Target, a macrophage migration inhibitory factor homolog from Pentapetalae: MPCLYISTNINLDGVNIDPIFSQATTAVSTIIGKPEKFVMVILKGSVPISFEGNKEPAAYAEIVSMGGINSEVKRKLINTLGTILQSNLSIPRTRFFLKVFDTTVFRTKSKM

Starting antibody Fv, numbered sequentially along each chain: VH: QVQLQQSRAELARPGASVKMSCKASGYTLSAPEVQWVKQRPGQALEWIGYININIKTTKNNQKFKDKATLTADKSSSTAYMQLSSLTSDDSAVYYCARLVATEEYWGQGTTLTVSS VL: DIVLTQSPAILSVTPGDSVSLSCRASQSIRDELHWYQQRSHESPRLLITYAMDLQSGIPSRFSGNGSGTDFTLNINSVETEDFGMYFCQQVFTYPYTFGGGTKLEIK

This is the structural model for those sequences.
Amino acid sequence: MPCLYISTNINLDGVNIDPIFSQATTAVSTIIGKPEKFVMVILKGSVPISFEGNKEPAAYAEIVSMGGINSEVKRKLINTLGTILQSNLSIPRTRFFLKVFDTTVFRTKSKM
Amino acid sequence: QVQLQQSRAELARPGASVKMSCKASGYTLSAPEVQWVKQRPGQALEWIGYININIKTTKNNQKFKDKATLTADKSSSTAYMQLSSLTSDDSAVYYCARLVATEEYWGQGTTLTVSS
Amino acid sequence: DIVLTQSPAILSVTPGDSVSLSCRASQSIRDELHWYQQRSHESPRLLITYAMDLQSGIPSRFSGNGSGTDFTLNINSVETEDFGMYFCQQVFTYPYTFGGGTKLEIK
């Protein structure tokens, strides 16, 4: 089950965050190839963040998935999630960081 | 489907100001960052800046810092751009654009003609 | 500001030809380059995001590649509706900037 955890210094009080949840859920589901009902999205605002010696808009995210991860998937995840955060919260793409954790246990190629 | 409706063409004299609008319909709050772009006839596109309607933040290209003022009305989902101290160099088509997830929606453009 | 240099400025072809349009950035922009088509008197139309991601509804004859400073838009077997202007845009850092464009015209 993919889990996406987003931390940002943007104050989300009074902001409609439902579009962020729906857009992020669809993006993770489509890119990783897992049904939307298995995707969890956690969004935490007002987290103090320092980057480049300043507190300008930024976000840090982690995604944990058992399977569905390769270099192309990672590229698409950072690009699409970065666009979602920029379009909704005006967070610059250069101030968004994504860490991807693949919890797949490696196996021999017995099925191939 | 999201549509971006821009205000009508403007004719203005040098030294005047104009204010043009960009209103979203269809999916009105799904992508609150509105970007503005200038295109003079036969020339490349120039990025003016953005305004986020929901959190009311702006970013301007330094080139347009004293030319373009970006504002918004959250209740009507409308972004505005005011151009001041008009010269003939401001004659152009001005576009607004919004991203919805990985899709980009463009207004039809507002033509500004500045003539003496 | 990041300068994007597009070449050639004009590309004259016959329908059915395959073409490549170049966009070169003045510094690395990773993969943060978009490609637009603009037909006469129309708003720009997004074709490709992040160098290689084809947008929904865009024909598969369009493709993109590149990273860093050198980027290419490919049109395999040009069709008559493909003639017009093509622009690249960097979205790596503010201010966002556009290339000067390539005009694709019928020979």
């Amino acid at each position: 089950m993919p889990c996406l955890y987003i931390s940002t210094n943007i104050n989300l009080d009074g902001v409609n965050i439902d579009p962020i949840f729906s857009q992020a859920t669809t993006a993770v589901s489509t890119i990783i190839g897992k049904p939307e009902k298995f995707v969890m999205v956690i969004l935490k605002g007002s987290v103090p963040i320092s980057f480049e010696g300043n507190k300008e808009p930024a976000a840090y995210a982690e995604i944990v998935s058992m399977g569905g991860i390769n270099s192309e998937v990672k590229r698409k995840l950072i690009n699409t999630l970065g666009t979602i955060l920029q379009s909704n919260l005006s967070i610059p793409r250069t101030r968004f960081f994504l860490k991807v954790f693949d919890t797949t246990v490696f196996r021999t190629k017995s099925k191939m | 489907q999201v549509q971006l409706q821009q205000s009508r063409a403007e004719l203005a004299r040098p030294g005047a100001s104009v204010k043009m609008s960009c209103k979203a319909s269809g999916y009105t709050l799904s992508a609150p960052e509105v970007q503005w772009v200038k295109q003079r006839p036969g020339q490349a596109l120039e990025w003016i800046g953005y305004i986020n309607i929901n959190i009311k933040t702006t970013k301007n290209n330094q080139k347009f810092k004293d030319k373009a003022t970006l504002t918004a009305d959250k209740s009507s989902s409308t972004a505005y751009m005011q151009l001041s101290s008009l010269t003939s160099d401001d004659s152009a088509v001005y576009y607004c654009a919004r991203l919805v997830a990985t899709e980009e929606y463009w207004g039809q453009g507002t033509t500004l003609t500045v003539s003496s | 500001d990041i300068v994007l240099t597009q070449s050639p400025a004009i590309l004259s072809v016959t329908p059915g030809d395959s073409v490549s349009l170049s966009c070169r950035a003045s510094q690395s922009i990773r993969d943060e380059l978009h490609w637009y088509q603009q037909r006469s008197h129309e708003s720009p139309r997004l074709l490709i995001t992040y160098a290689m991601d084809l947008q929904s509804g865009i024909p598969s004859r369009f493709s993109g590649n590149g990273s860093g400073t050198d980027f290419t838009l490919n049109i395999n077997s040009v069709e008559t509706e493909d003639f017009g202007m093509y622009f690249c845009q960097q979205v790596f850092t503010y201010p966002y900037t556009f290339g000067g464009g390539t005009k694709l015209e019928i020979k």

All structures and outcomes here came from computed predictions, not from measurements of binding.

## Candidate 1: heavy-chain I55L

The heavy-chain swap I55L, in CDR-H2, was predicted to be harmless. Ile55 had packed against the target's Val15 and Leu89, whereas leucine kept only Leu89. Both side chains are hydrophobic and equal in size, which may explain the tolerance. The starting antibody remained the working design.

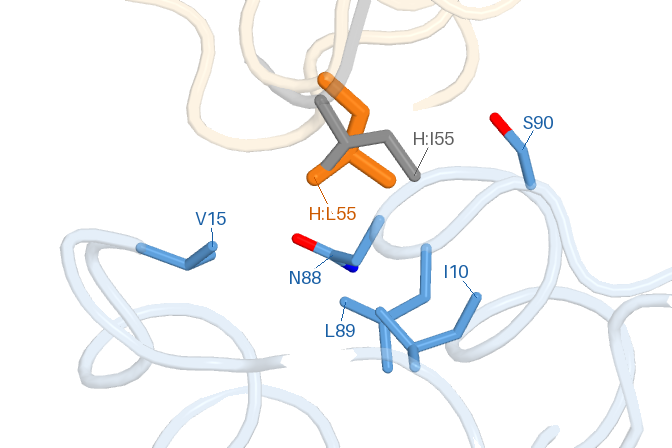
Heavy-chain I55L near target Val15 and Leu89, with the old side chain gray, the new one orange and target residues blue. Throughout, dashed lines are the polar contacts of just the one model drawn; the text goes by what most predictions agree on, which may be fewer bonds.

## Candidate 2: heavy-chain N52Y, light-chain Y96H

Heavy-chain N52Y with light-chain Y96H ranked far worse and was dropped. Asn52, in CDR-H2, had hydrogen-bonded to target Ser90 and the backbone of Asn88, and Tyr96, in CDR-L3, to target Gln86. The new complex could not be placed reliably, so crowding by tyrosine or histidine's shorter reach remained only guesses.

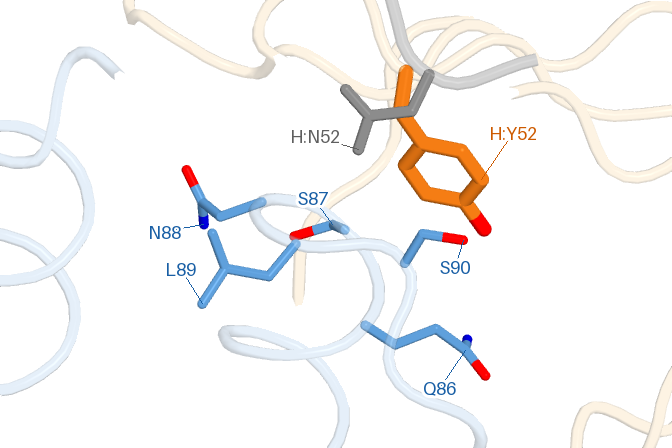
Heavy-chain N52Y beside target Asn88, Leu89 and Ser90.

## Candidate 3: heavy-chain N52Q, light-chain E32H

Heavy-chain N52Q and light-chain E32H together came out behind in the prediction and were discarded. The longer glutamine still bonded to target Ser90, but its backbone partner shifted from Asn88 to Leu89. In CDR-L1, histidine exchanged Glu32's salt bridge and packing with target Arg93 for contact with Thr94. Heavy-chain Glu33 also lost its backbone bond to target Ser87, suggesting a disturbance beyond the swapped positions.

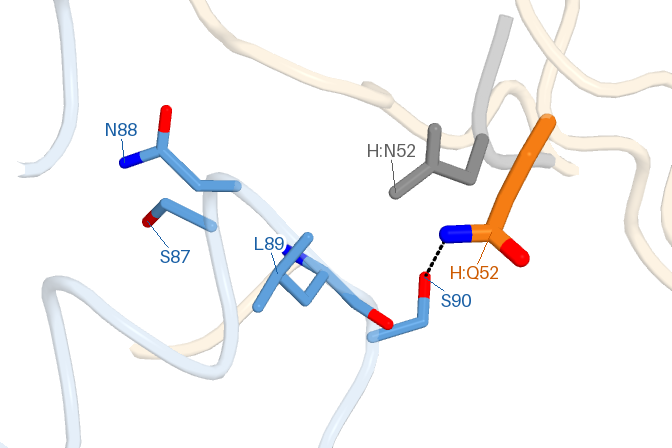
Heavy-chain N52Q beside target Asn88, Leu89 and Ser90.

## Candidate 4: heavy-chain T102I, light-chain F92Y

Combining heavy-chain T102I with light-chain F92Y left the ranking about level, and neither was kept. In CDR-H3, Thr102 had no stable partner, and isoleucine only grazed target Thr80. In CDR-L3, tyrosine rested on target Thr94 as phenylalanine had, its added hydroxyl apparently finding nothing to do.

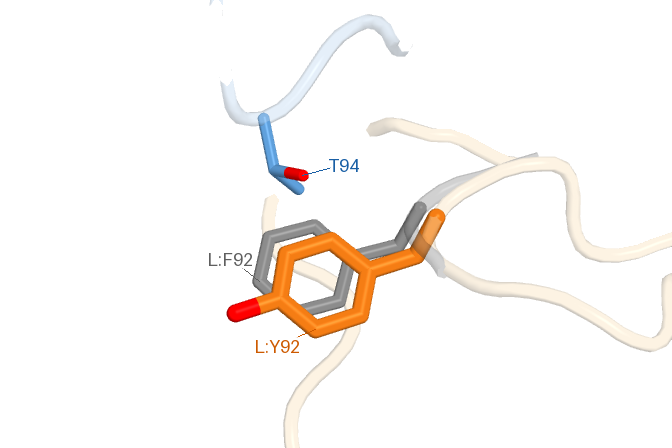
Light-chain F92Y beside target Thr94.

## Candidate 5: light-chain D53H

Light-chain D53H, in CDR-L2, was predicted to be harmful and was set aside. Asp53 had formed a salt bridge with target Arg75, despite lying near the similarly charged Glu72. Histidine merely brushed Arg75 and Asn79, while light-chain Asp31 left those same residues for target Arg93. The acid's attraction to Arg75 probably outweighed its repulsion from Glu72.

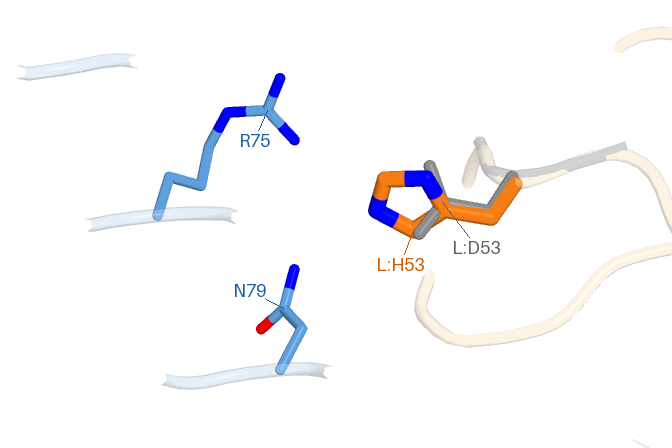
Light-chain D53H near target Arg75 and Asn79, with the old binder laid onto the new pose.

## Candidate 6: light-chain E32L

Light-chain E32L ranked better and entered the working design. Leucine kept the packing against target Arg93 but gave up the salt bridge, and light-chain Asp31 lost its bridge to target Arg75. Lost charge pairs do not explain a gain by themselves. Possibly leucine suited the hydrocarbon stem of Arg93 while avoiding the cost of stripping water from a carboxylate.

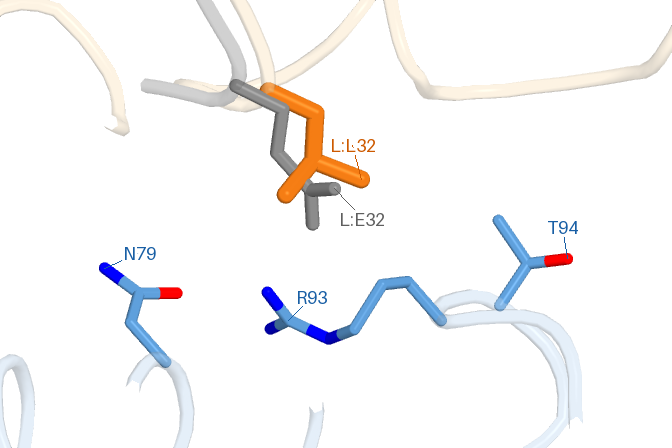
Light-chain E32L near target Arg93 and Thr94.

## Candidate 7: heavy-chain P32E, light-chain Y96V

Heavy-chain P32E plus light-chain Y96V gave a predicted loss and went no further. Pro32, in CDR-H1, had packed on target Asn88, whereas glutamate scarcely reached Ser87. Nearby heavy-chain Ser30 lost target Pro19 and Gln23, perhaps because the loop had depended on proline's rigidity. Valine could not replace Tyr96's hydrogen bond to target Gln86, so either swap could have been responsible.

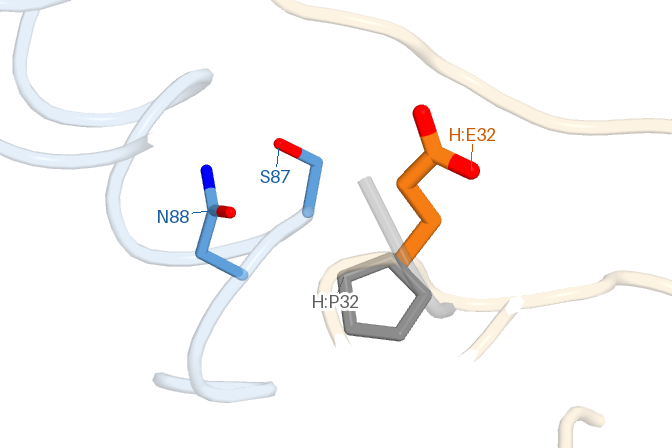
Heavy-chain P32E beside target Ser87 and Asn88.

## Candidate 8: heavy-chain L99Q, light-chain F92K

Heavy-chain L99Q with light-chain F92K came out ahead in the prediction, and both joined the working design. In CDR-H3, Leu99 had packed on target Thr83, while glutamine made only glancing contact with Thr83 and Ser87. Lysine took over phenylalanine's packing on target Thr94. Polar side chains may have suited these hydroxyl-bearing neighbours, but the contacts neither explained the gain nor singled out a swap.

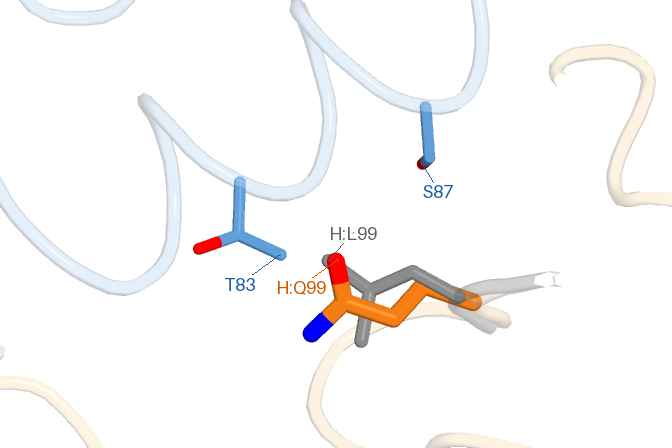
Heavy-chain L99Q near target Thr83 and Ser87.

## Candidate 9: heavy-chain N52S, light-chain R30T

A large predicted loss followed heavy-chain N52S with light-chain R30T, so the working design stood. Serine, shorter than asparagine, lost the hydrogen bonds to target Asn88 and Ser90, and heavy-chain Glu33 also lost its bond to Ser90. In CDR-L1, threonine removed Arg30's positive charge from beside target Arg93. That should have eased repulsion, making position 52 the likelier cause.

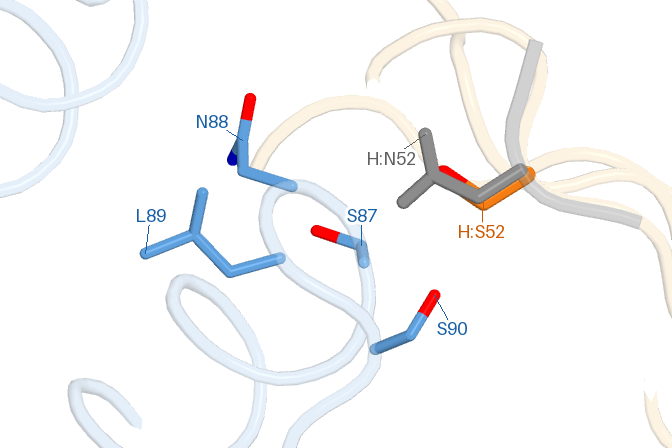
Heavy-chain N52S beside target Asn88 and Ser90.

## Candidate 10: light-chain D31S and D53K

The light-chain swaps D31S and D53K ranked far worse and were not retained. Asp31, in CDR-L1, had hydrogen-bonded to target Asn79, and Asp53 had formed salt bridges with target Arg75 and Lys76. No dependable binding geometry emerged afterwards. Removing both acids and presenting lysine to a positive patch plausibly turned attraction into repulsion.

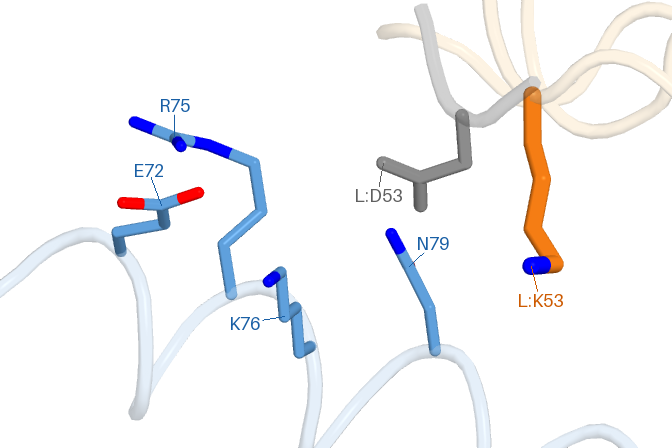
Light-chain D53K near target Glu72, Arg75 and Lys76.

## Candidate 11: heavy-chain N52V, light-chain R30K

Heavy-chain N52V alongside light-chain R30K fell far behind in the prediction and was dropped. Valine packed on target Ser90, but its side chain could not make asparagine's hydrogen bonds. Heavy-chain Tyr50 gained a bond to Ser90, while heavy-chain Glu33 lost one and Pro32 left target Asn88. Lys30 no longer sat near target Arg93 and found no lasting partner, again casting suspicion on position 52.

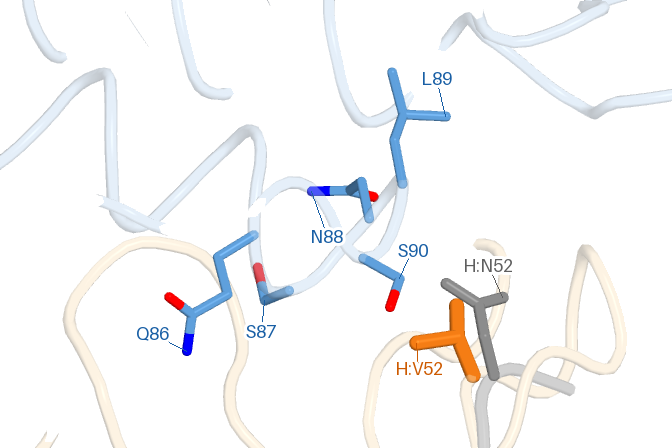
Heavy-chain N52V beside target Asn88 and Ser90.

## Candidate 12: heavy-chain N52T, light-chain Y50Q

Pairing heavy-chain N52T with light-chain Y50Q was predicted to be very harmful, and neither was adopted. Threonine kept a hydrogen bond to target Ser90 but only packed against Asn88. In CDR-L2, Tyr50 had packed on target Asn79 and Arg93 while hydrogen-bonding to Thr83 and Arg93. Glutamine retained just the Asn79 packing, so both chains had given up polar contacts.

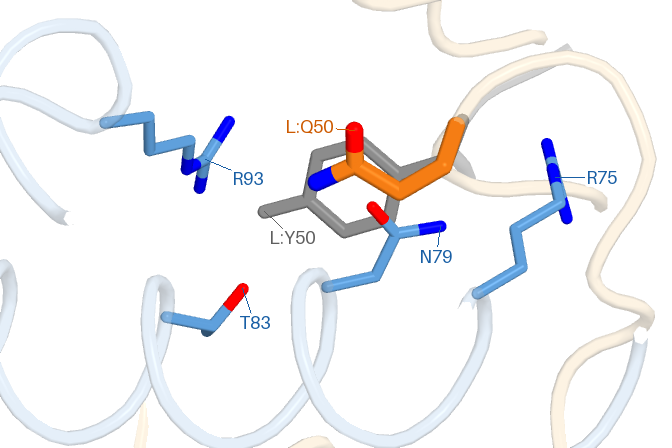
Light-chain Y50Q near target Asn79, Thr83 and Arg93.

## Candidate 13: heavy-chain A31E, light-chain D53N

With heavy-chain A31E and light-chain D53N, the candidate ranked far worse and was discarded. In CDR-H1, Ala31 had lightly touched target Ser87, and glutamate found no stable contact. Asn53 hydrogen-bonded to target Arg75 but lacked the salt bridges to Arg75 and Lys76. Since asparagine resembles aspartate in shape, the missing charge was a likely cause, though Glu31 may have contributed.

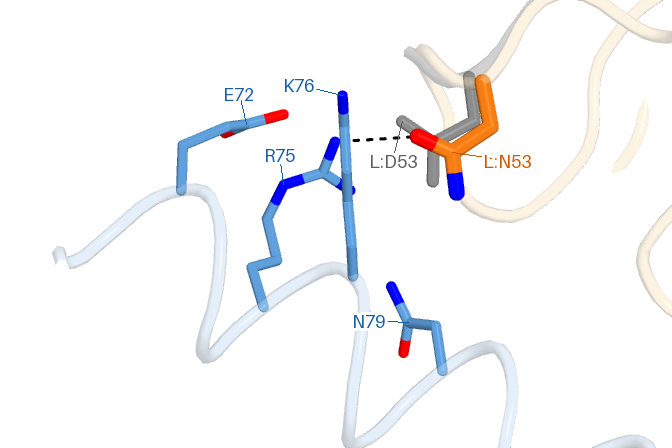
Light-chain D53N near target Glu72, Arg75 and Lys76.

## Candidate 14: light-chain L32T and Y96V

Light-chain L32T and Y96V produced a predicted loss, leaving the working design unchanged. The smaller threonine lost leucine's packing on target Arg93, and valine again lost the hydrogen bond to target Gln86. A restored salt bridge between light-chain Asp31 and target Arg75 apparently did not compensate.

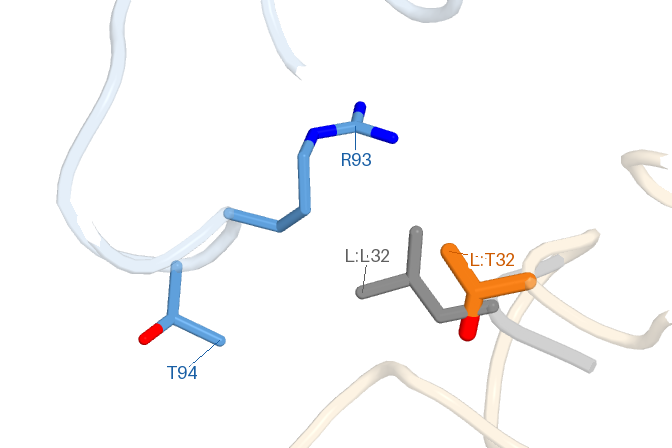
Light-chain L32T near target Arg93 and Thr94.

## Candidate 15: heavy-chain N54Q and I55L

The heavy-chain swaps N54Q and I55L were predicted to be helpful and were carried forward. Asn54, in CDR-H2, had lacked a stable partner, but the longer glutamine packed on target Val15 and Asn16 and hydrogen-bonded to the Asn16 backbone. Leu55 kept target Leu89 and traded Val15 for Ile10. Because I55L alone had been neutral in the starting antibody, the gain may have needed the pair, although the working design had also changed since then.

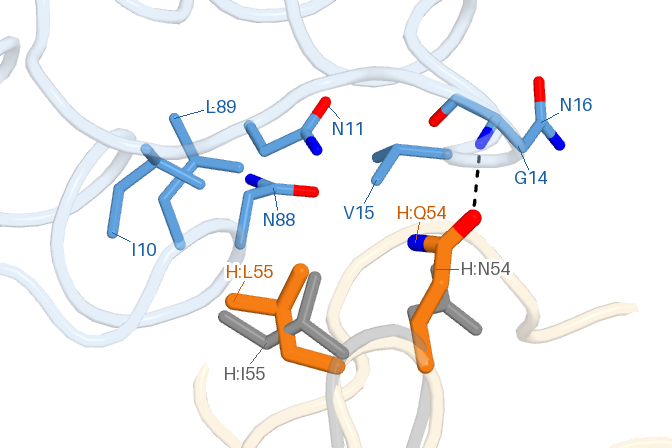
Heavy-chain N54Q and I55L near target Ile10, Val15, Asn16 and Leu89.

## Candidate 16: heavy-chain Q54S, light-chain T93S

Heavy-chain Q54S with light-chain T93S made little predicted difference, and neither was kept. Serine at 54 lost target Asn16 and only skimmed Val15, while position 93, in CDR-L3, had no steady contact before or after. Glutamine's hydrogen bond thus seemed dispensable and was unlikely to explain the preceding gain alone.

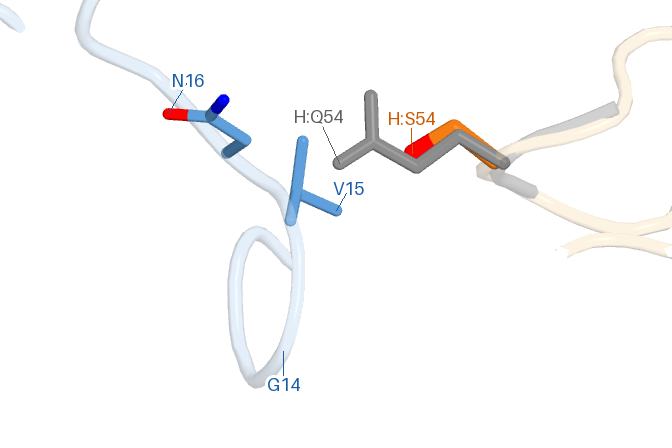
Heavy-chain Q54S beside target Val15 and Asn16.

## Candidate 17: light-chain M52D

Light-chain M52D, in CDR-L2, was predicted to be harmless but was not carried forward. Methionine's packing on target Arg75 became a salt bridge. Light-chain Asp31 also bridged to Arg75, while light-chain Asp53 lost its own bridge and moved away from target Glu72. The added acid seemed to redistribute the pairing without a net benefit.

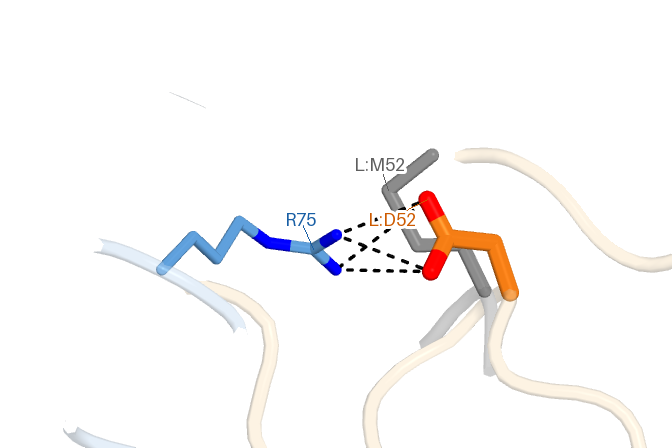
Light-chain M52D beside target Arg75.

## The final design

Candidate 15 was the overall best, ranking far better than the start with a confidently predicted interface. It carried heavy-chain N54Q, I55L and L99Q and light-chain E32L and F92K.

Final sequence: VH: QVQLQQSRAELARPGASVKMSCKASGYTLSAPEVQWVKQRPGQALEWIGYINIQLKTTKNNQKFKDKATLTADKSSSTAYMQLSSLTSDDSAVYYCARQVATEEYWGQGTTLTVSS VL: DIVLTQSPAILSVTPGDSVSLSCRASQSIRDLLHWYQQRSHESPRLLITYAMDLQSGIPSRFSGNGSGTDFTLNINSVETEDFGMYFCQQVKTYPYTFGGGTKLEIK

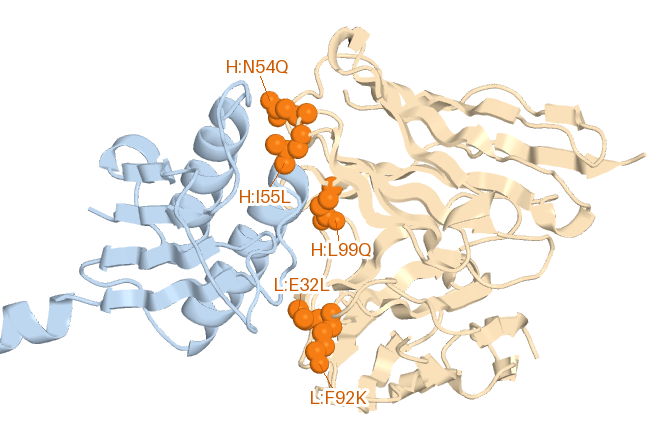
The final complex, with the target pale blue, the binder pale orange and side chains that differ from the start as orange spheres.

## What the predictions favored

Along target Gln86 to Ser90, the predictions favored precisely placed polar groups. Heavy-chain Asn52 and Glu33 supplied hydrogen bonds, heavy-chain Pro32 packed on Asn88, and light-chain Tyr94 and Tyr96 bonded to Gln86. Every candidate replacing Asn52 or Tyr96 ranked worse, although each carried a second swap.

Around target Arg75, they favored an acid at light-chain 53, while an extra acid at light-chain 52 added nothing. At target Arg93, they preferred hydrophobic leucine to glutamate at light-chain 32, alongside light-chain Tyr50, whose ring and hydroxyl served Asn79, Thr83 and Arg93.

Near target Ile10, Val15 and Leu89, they favored hydrophobic heavy-chain Leu55, with glutamine or serine acceptable at heavy-chain 54. Heavy-chain Gln99 and light-chain Lys92 helped as a pair, for unclear reasons.

The changes to avoid, by these predictions, were neutralizing or reversing the charge at light-chain 53, altering heavy-chain Asn52, and trading light-chain Tyr50 or Tyr96 for smaller side chains.